Student: What is the target, and where does the binder sit on it?

Tutor: It is a peroxiredoxin from Betaproteobacteria. The site combines alanine-rich helical surface with neighboring strands and loops, mixing nonpolar side chains with several acidic ones.

Student: The target sequence is: MTPARGGLALMVWSCGPGDAERAATPFVVAQAAAALDLEVEMLFTARSVHWLLAAQQGTKLGFGSEQLPVRDYLQACADAGVRILACSQALAARGLGRDALASQCAGLGGTVAFVERTQDPRWRALVF

The starting binder, a nanobody, is: EVQLVESGGGLVQAGGSLRLSCVASGITHGLYYMAWYRQPPGNERDWVATIIGRFTGYADSVKGRFTVSRDNAKNTLYLQMNSLEPEDTATYYCWDRLRGIWGQGTLVTVSS

Co-folded model of the target and the binder:
């Protein structure tokens, strides 16, 4: 059995709709990690779950005048093998369920699973 | 060391076309998040076009006239520029977002 490759777990919680550059950055980090052949998971929680909503796929984010729909960032990450997870508690707090999520979202996640990543020596964790 | 080198600039009449290339060297992985920016004389760099994964986005001023594309087998980013206007005159730069590097630029001059 070959050793498992490294992993990068990203918790995204601090960025909301009003900060397009802050919201774009975790996608760039995730995509860079995938390009370095790491396993990558992103957990969106708190107000940041906004970026995973199907109704928000056309909402722009980016850097300065470069503004692209969030769906392009989501799909580029998903195509690169990034597992994109929505916090079930954050959805419930908004009266939403799994059917509100963009198709690029791999599923639901939670805080316990993220903490488990921080305890696994093969993984590094970053919070945005 | 990764380097980006643009080419294909030059003098062109209004209404004409040019195709810019940006060749990446020293790359061990593909080009995933690439962009074209331009710097008109006396101005700051402005975003022109982006390719991220299989998706593209364009500044409003170039939509319908410019097309960004990529050939990862050749580590090359392209910008096809059609229906050029004098306002398109600028130095055009290739940008690799994931690696944080710029090319040295290629000058496009559009005469009336």

How should I read the comparisons?

Tutor: Every structure and every verdict on binding comes from prediction, not measurement. Each trial makes a substitution in the baseline, the best design so far. Numbering runs sequentially along each chain, not by an antibody scheme.

Student: The first trial is Arg97Tyr, in the binder's CDR3 loop. How does it fare?

Tutor: It ranks far lower. Arg97 lies against the target's Val28 and Phe63 and forms a salt bridge with Glu66, whereas the tyrosine variant has no reliable docked position. The site probably suits arginine's flexible stem and positive tip, both of which tyrosine lacks.

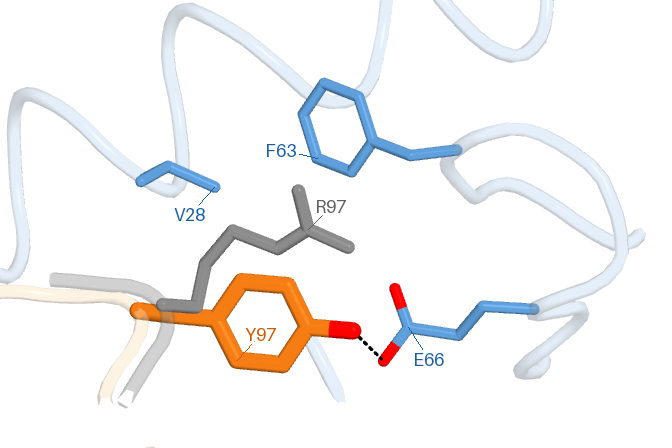
Arg97Tyr is shown with the old side chain in gray, the new one in orange, and target residues Val28, Phe63 and Glu66 in blue. Each close-up shows one of several predicted models, with close polar atoms joined by dashes; the description keeps to bonds found in a majority of the models.

Student: What about Leu98Gln, next door?

Tutor: That is predicted to bind much more weakly. Leu98 rests on the target's Val28, Gln31 and Ala32, and with glutamine the complex cannot be modelled confidently. A polar amide is presumably a poor match for this largely nonpolar stretch of helix.

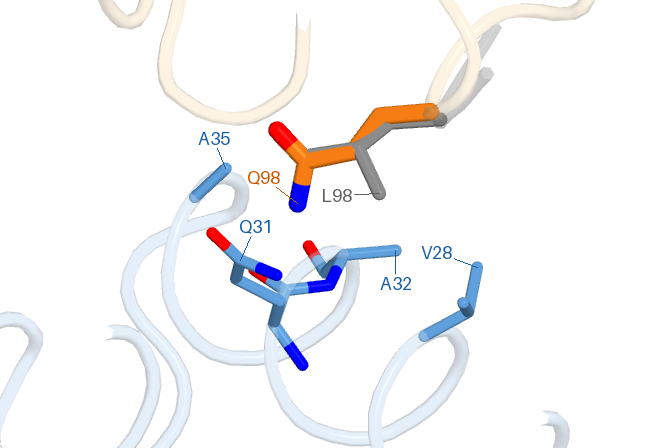
Leu98Gln appears beside target residues Val28, Gln31, Ala32 and Ala35.

Student: And His29Arg, in CDR1?

Tutor: It ranks about the same, so histidine stays. Both residues hydrogen-bond to the backbone of the target's Ala35. Arginine shifts its packing from Ala35 to Leu36 and gains a salt bridge with Asp37, but also approaches the target's Arg5, where repulsion may offset some of the attraction.

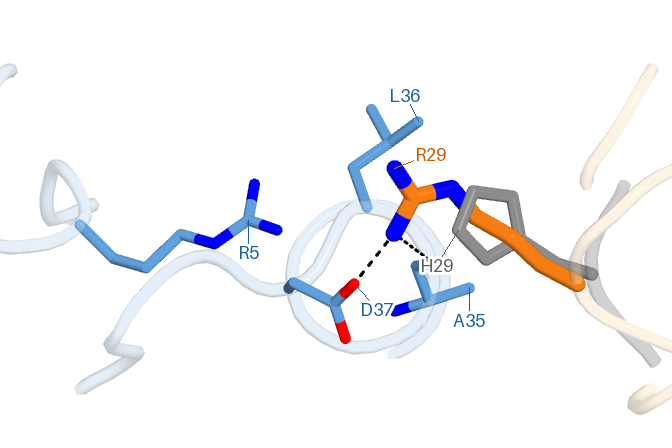
His29Arg is drawn with target residues Arg5, Ala35, Leu36 and Asp37.

Student: What does Tyr33Asn, also in CDR1, do?

Tutor: The design ranks far worse. Tyr33 contacts the target's Val28, Glu66 and Tyr73, hydrogen-bonding to the last two. Asparagine leaves the binder's placement uncertain, perhaps because it is too small to fill the ring's space.

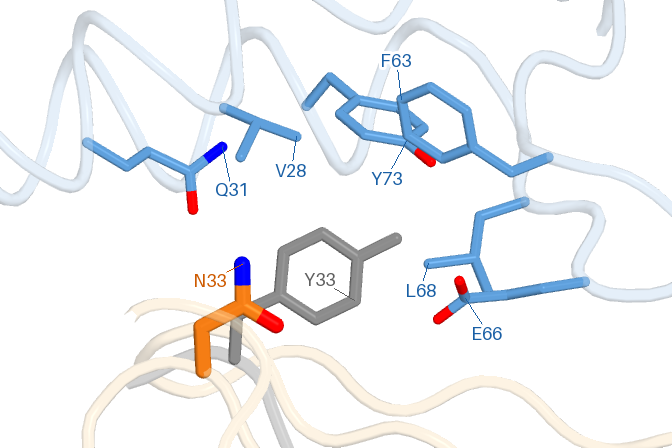
Tyr33Asn is shown among target residues Val28, Gln31, Phe63, Glu66, Leu68 and Tyr73.

Student: And Tyr33His at the same position?

Tutor: That ranks higher and becomes the baseline. Histidine keeps a ring against the target's Tyr73 and hydrogen-bonds to Gln31 in place of tyrosine's partners. Elsewhere, the binder's Tyr37 gains a hydrogen bond to Glu66, and its Tyr32 moves from the target's Ala35 to Ala76, packing there and bonding to the backbone. The binder also gives up Trp47's backbone hydrogen bond to Ser65 and Leu98's contact with Val28. A compact polar ring seems to let the wider interface settle differently.

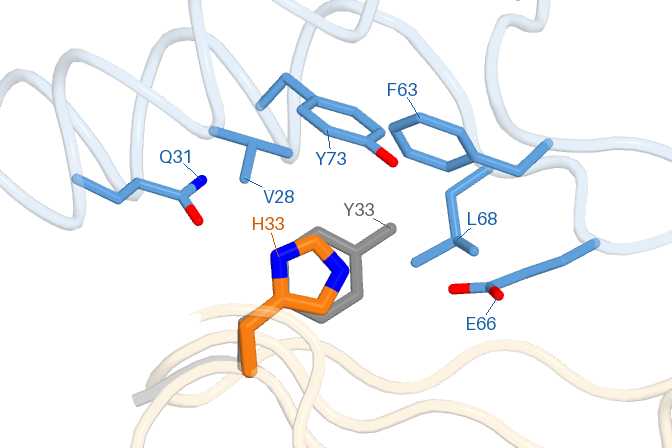
Tyr33His is shown among target residues Val28, Gln31, Phe63, Glu66, Leu68 and Tyr73.

Student: The binder has its own Ala35, in CDR1. How does Ala35Ile compare?

Tutor: It ranks much lower. Either side chain only grazes the target's Glu66. The binder's Trp47 picks up the target's Leu68, and its Ile52 trades Leu68 for Gln31, but Tyr37 loses its hydrogen bond to Glu66. The added bulk may disturb how the neighbors meet that glutamate.

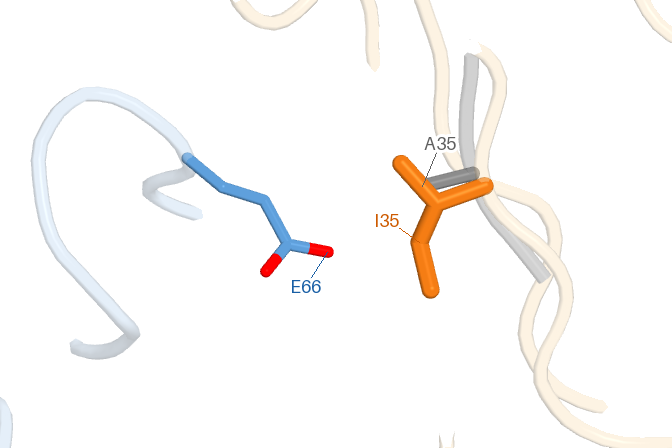
The binder's Ala35Ile appears with target residue Glu66.

Student: Back in CDR3, what happens with Leu98Phe?

Tutor: Predicted binding is weaker. Phenylalanine keeps leucine's contacts with the target's Gln31 and Ala32 and reaches its Ala35, while the binder's His33 gains a hydrogen bond to Glu66. These added contacts do not explain the decline.

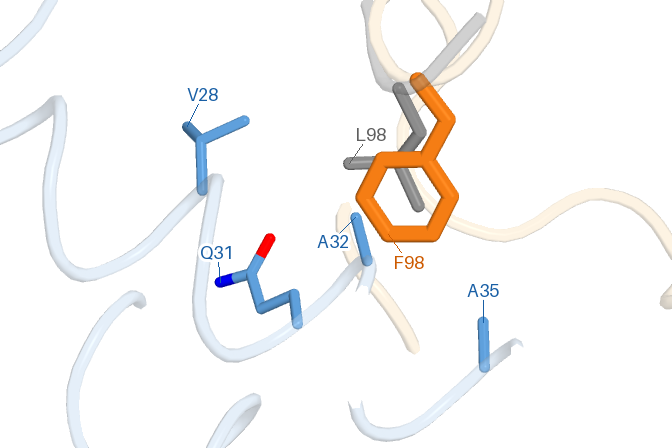
Leu98Phe is drawn beside target residues Val28, Gln31, Ala32 and Ala35.

Student: How about Arg54Leu, in CDR2?

Tutor: It ranks far worse. Arg54 forms a salt bridge with the target's Asp79, which leucine hardly reaches, and the binder's Ile52 also loses contact with Leu68. Removing the acid's positive partner is the likely cost.

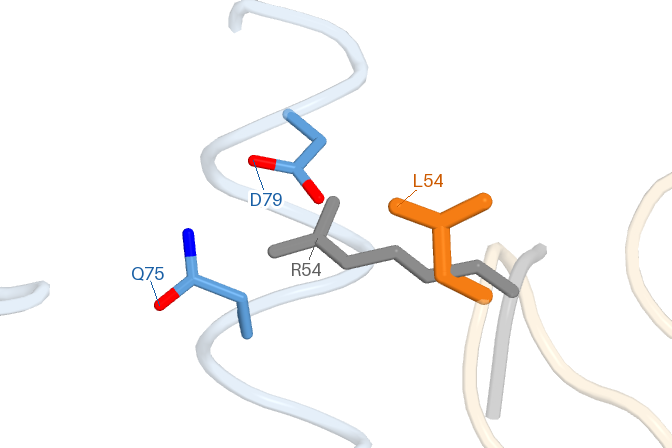
Arg54Leu is shown with target residues Gln75 and Asp79.

Student: What comes of Ile52Leu, in the same loop?

Tutor: This design is predicted to bind more tightly, so Leu52 joins His33 in the baseline. Leucine retains isoleucine's contacts with the target's Leu68, Tyr73 and Ala76 and adds Asp72. The two are equal in size, but leucine branches farther from the backbone, which may fit this surface better.

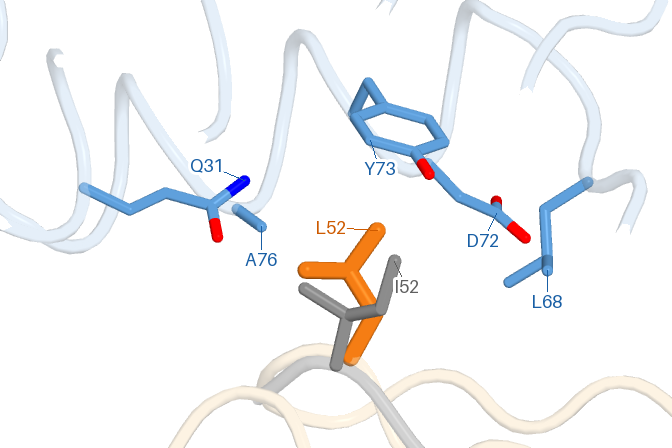
Ile52Leu appears among target residues Gln31, Leu68, Asp72, Tyr73 and Ala76.

Student: And Leu52Arg from there?

Tutor: It ranks far lower. Leucine's packing against the target's Leu68, Asp72, Tyr73 and Ala76 gives way to a complex with no dependable arrangement. Despite the nearby aspartate, this mostly nonpolar patch probably cannot accommodate a long, charged side chain.

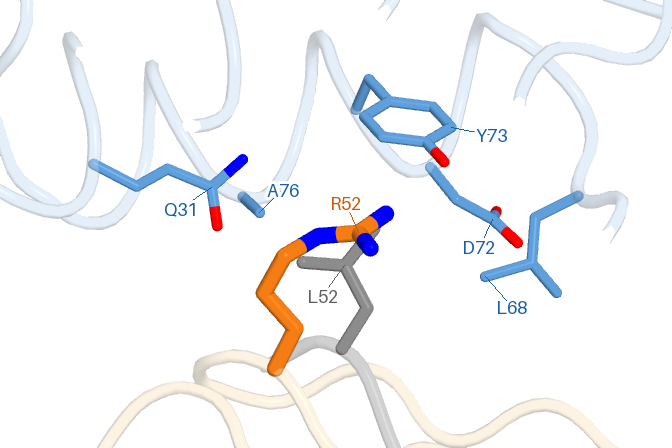
Leu52Arg appears among target residues Gln31, Leu68, Asp72, Tyr73 and Ala76.

Student: How does His29Arg fare on the present baseline?

Tutor: The ranking is essentially unchanged, and the substitution is not kept. Arginine preserves the hydrogen bond to the target's Ala35 backbone and exchanges packing on that residue for a salt bridge with Asp37. No close approach to Arg5 appears here, so repulsion alone cannot explain both ties. The bridge may simply be worth about as much as the packing it replaces.

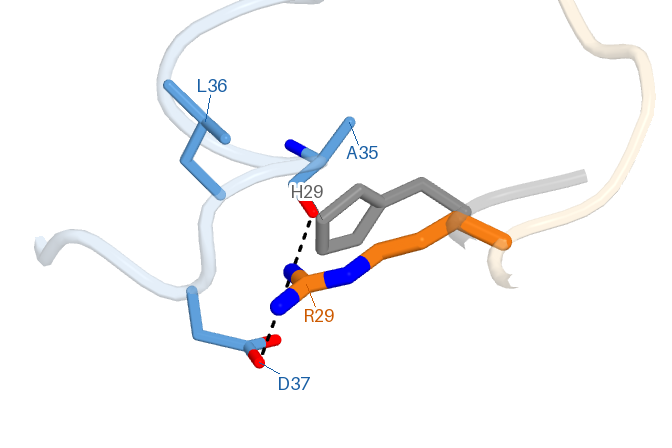
His29Arg is drawn with target residues Ala35, Leu36 and Asp37.

Student: What about Tyr32Leu, in CDR1?

Tutor: It ranks roughly level with the baseline, which keeps tyrosine. Tyr32's packing and backbone hydrogen bond at the target's Ala76 disappear, and leucine merely brushes Gln31. The binder's His29 also loses its hydrogen bond to the target's Ala35. The contacts leave it unclear why these losses cost so little.

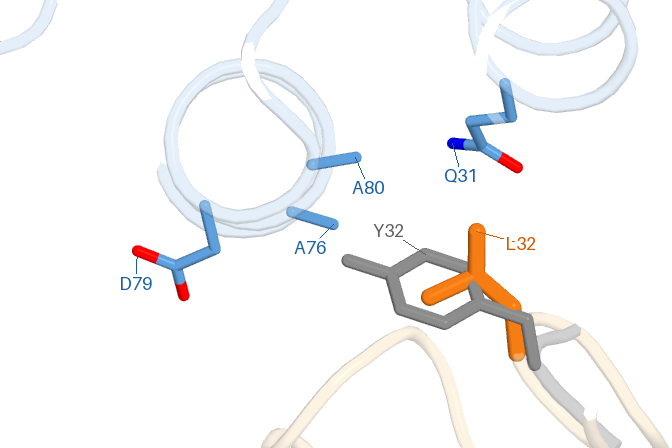
Tyr32Leu is shown near target residues Gln31, Ala76, Asp79 and Ala80.

Student: And Leu98Val, in CDR3?

Tutor: That ranks worse. In this baseline Leu98 lies against only the target's Gln31, while valine touches both Gln31 and Ala32, so contacts again do not account for the result. With glutamine, phenylalanine and valine all falling short, leucine's particular shape may matter along with its nonpolar character.

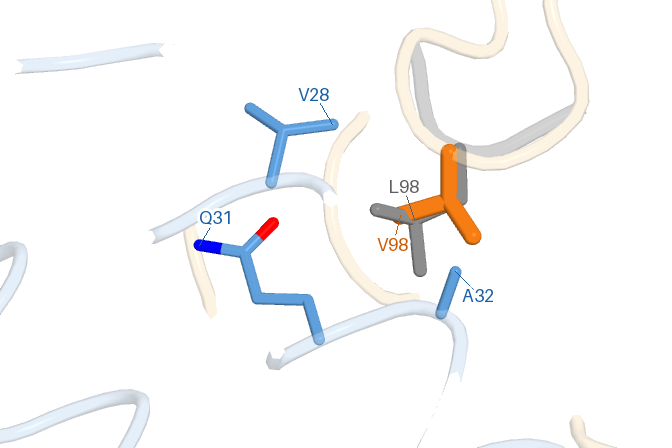
Leu98Val appears beside target residues Val28, Gln31 and Ala32.

Student: What is the effect of His33Ser, in CDR1?

Tutor: Binding is predicted to be far weaker. Serine loses histidine's packing on the target's Tyr73 and its hydrogen bond to Gln31, which it scarcely touches. The binder's Tyr37 lets go of Glu66, and its Arg97 leaves Val28 and Phe63. New hydrogen bonds from Trp47's backbone to Ser65 and from Arg97 to Tyr73, plus Leu98's contact with Ala32, do not compensate. Taken with asparagine, this suggests that position 33 needs a ring.

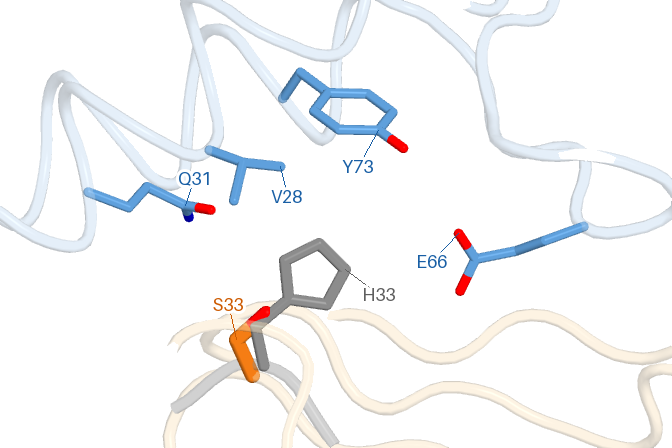
His33Ser is drawn with target residues Val28, Gln31, Glu66 and Tyr73.

Student: How does Thr28Ile, earlier in that loop, compare?

Tutor: It ranks about the same, so threonine remains. Neither residue makes a lasting contact with the target, which is probably why the change in polarity matters little.

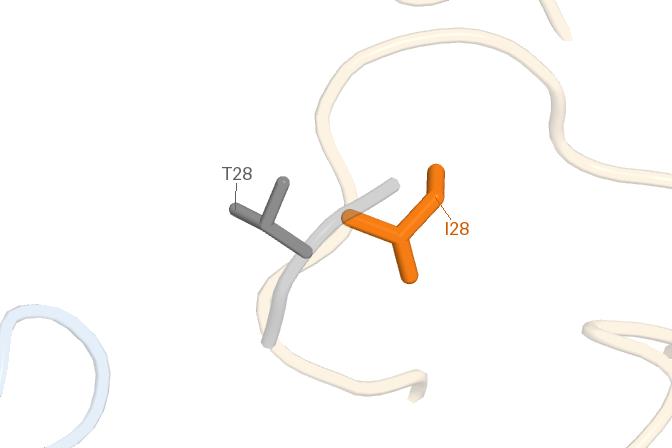
Thr28Ile is shown with no target residue close enough to be drawn.

Student: What about Ala35Val, in the binder's CDR1?

Tutor: The design ranks lower. Valine, like alanine, only skims the target's Glu66, but the binder's Tyr37 loses its hydrogen bond to that residue, while Leu98 gains contact with the target's Ala32. Isoleucine costs the same bond, suggesting that branched side chains here crowd the arrangement around Glu66.

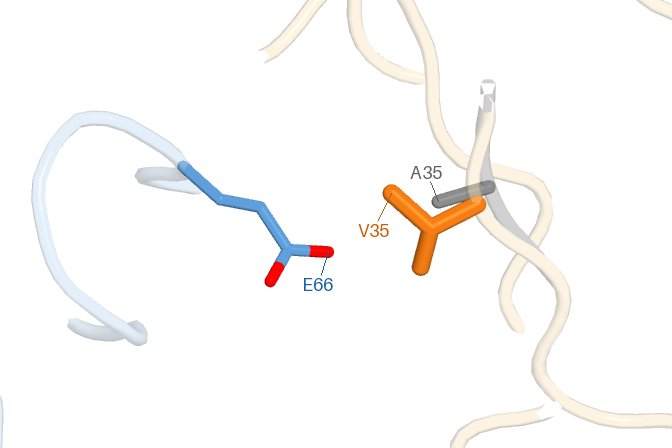
The binder's Ala35Val appears with target residue Glu66.

Student: Which design is best overall?

Tutor: The one carrying Tyr33His and Ile52Leu. It ranks higher than the start, and its interface is predicted with confidence. Its sequence is: EVQLVESGGGLVQAGGSLRLSCVASGITHGLYHMAWYRQPPGNERDWVATILGRFTGYADSVKGRFTVSRDNAKNTLYLQMNSLEPEDTATYYCWDRLRGIWGQGTLVTVSS

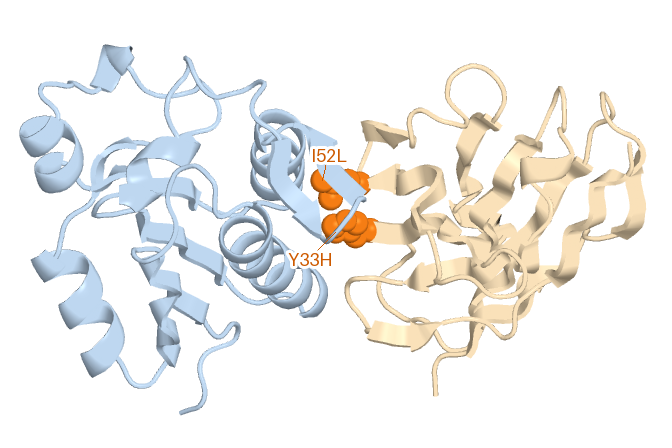
The whole final complex is shown with the target in pale blue, the binder in pale orange, and side chains that differ from the start as orange spheres.

Student: So what does this target want from a binder?

Tutor: The predictions favor arginines at binder positions 97 and 54, paired with the target's Glu66 and Asp79. They favor a ring at 33 against the target's Tyr73, with histidine ahead of tyrosine. Leucine is preferred both at 52, on the patch around the target's Leu68 and Ala76, and at 98, beside its Gln31. Alanine at binder position 35 appears to leave room for Tyr37 to bond with Glu66. The binder's Trp47, Thr50 and Phe55 also line the interface, though no trial substitutes them, while positions 28, 29 and 32 tolerate the substitutions tried without gaining from them.

The predictions argue against removing either arginine, or placing a small polar residue at 33, a branched one at 35, arginine at 52, or glutamine, phenylalanine or valine at 98. At this site they favor side chains of fitting shape and charge over those that merely add contacts.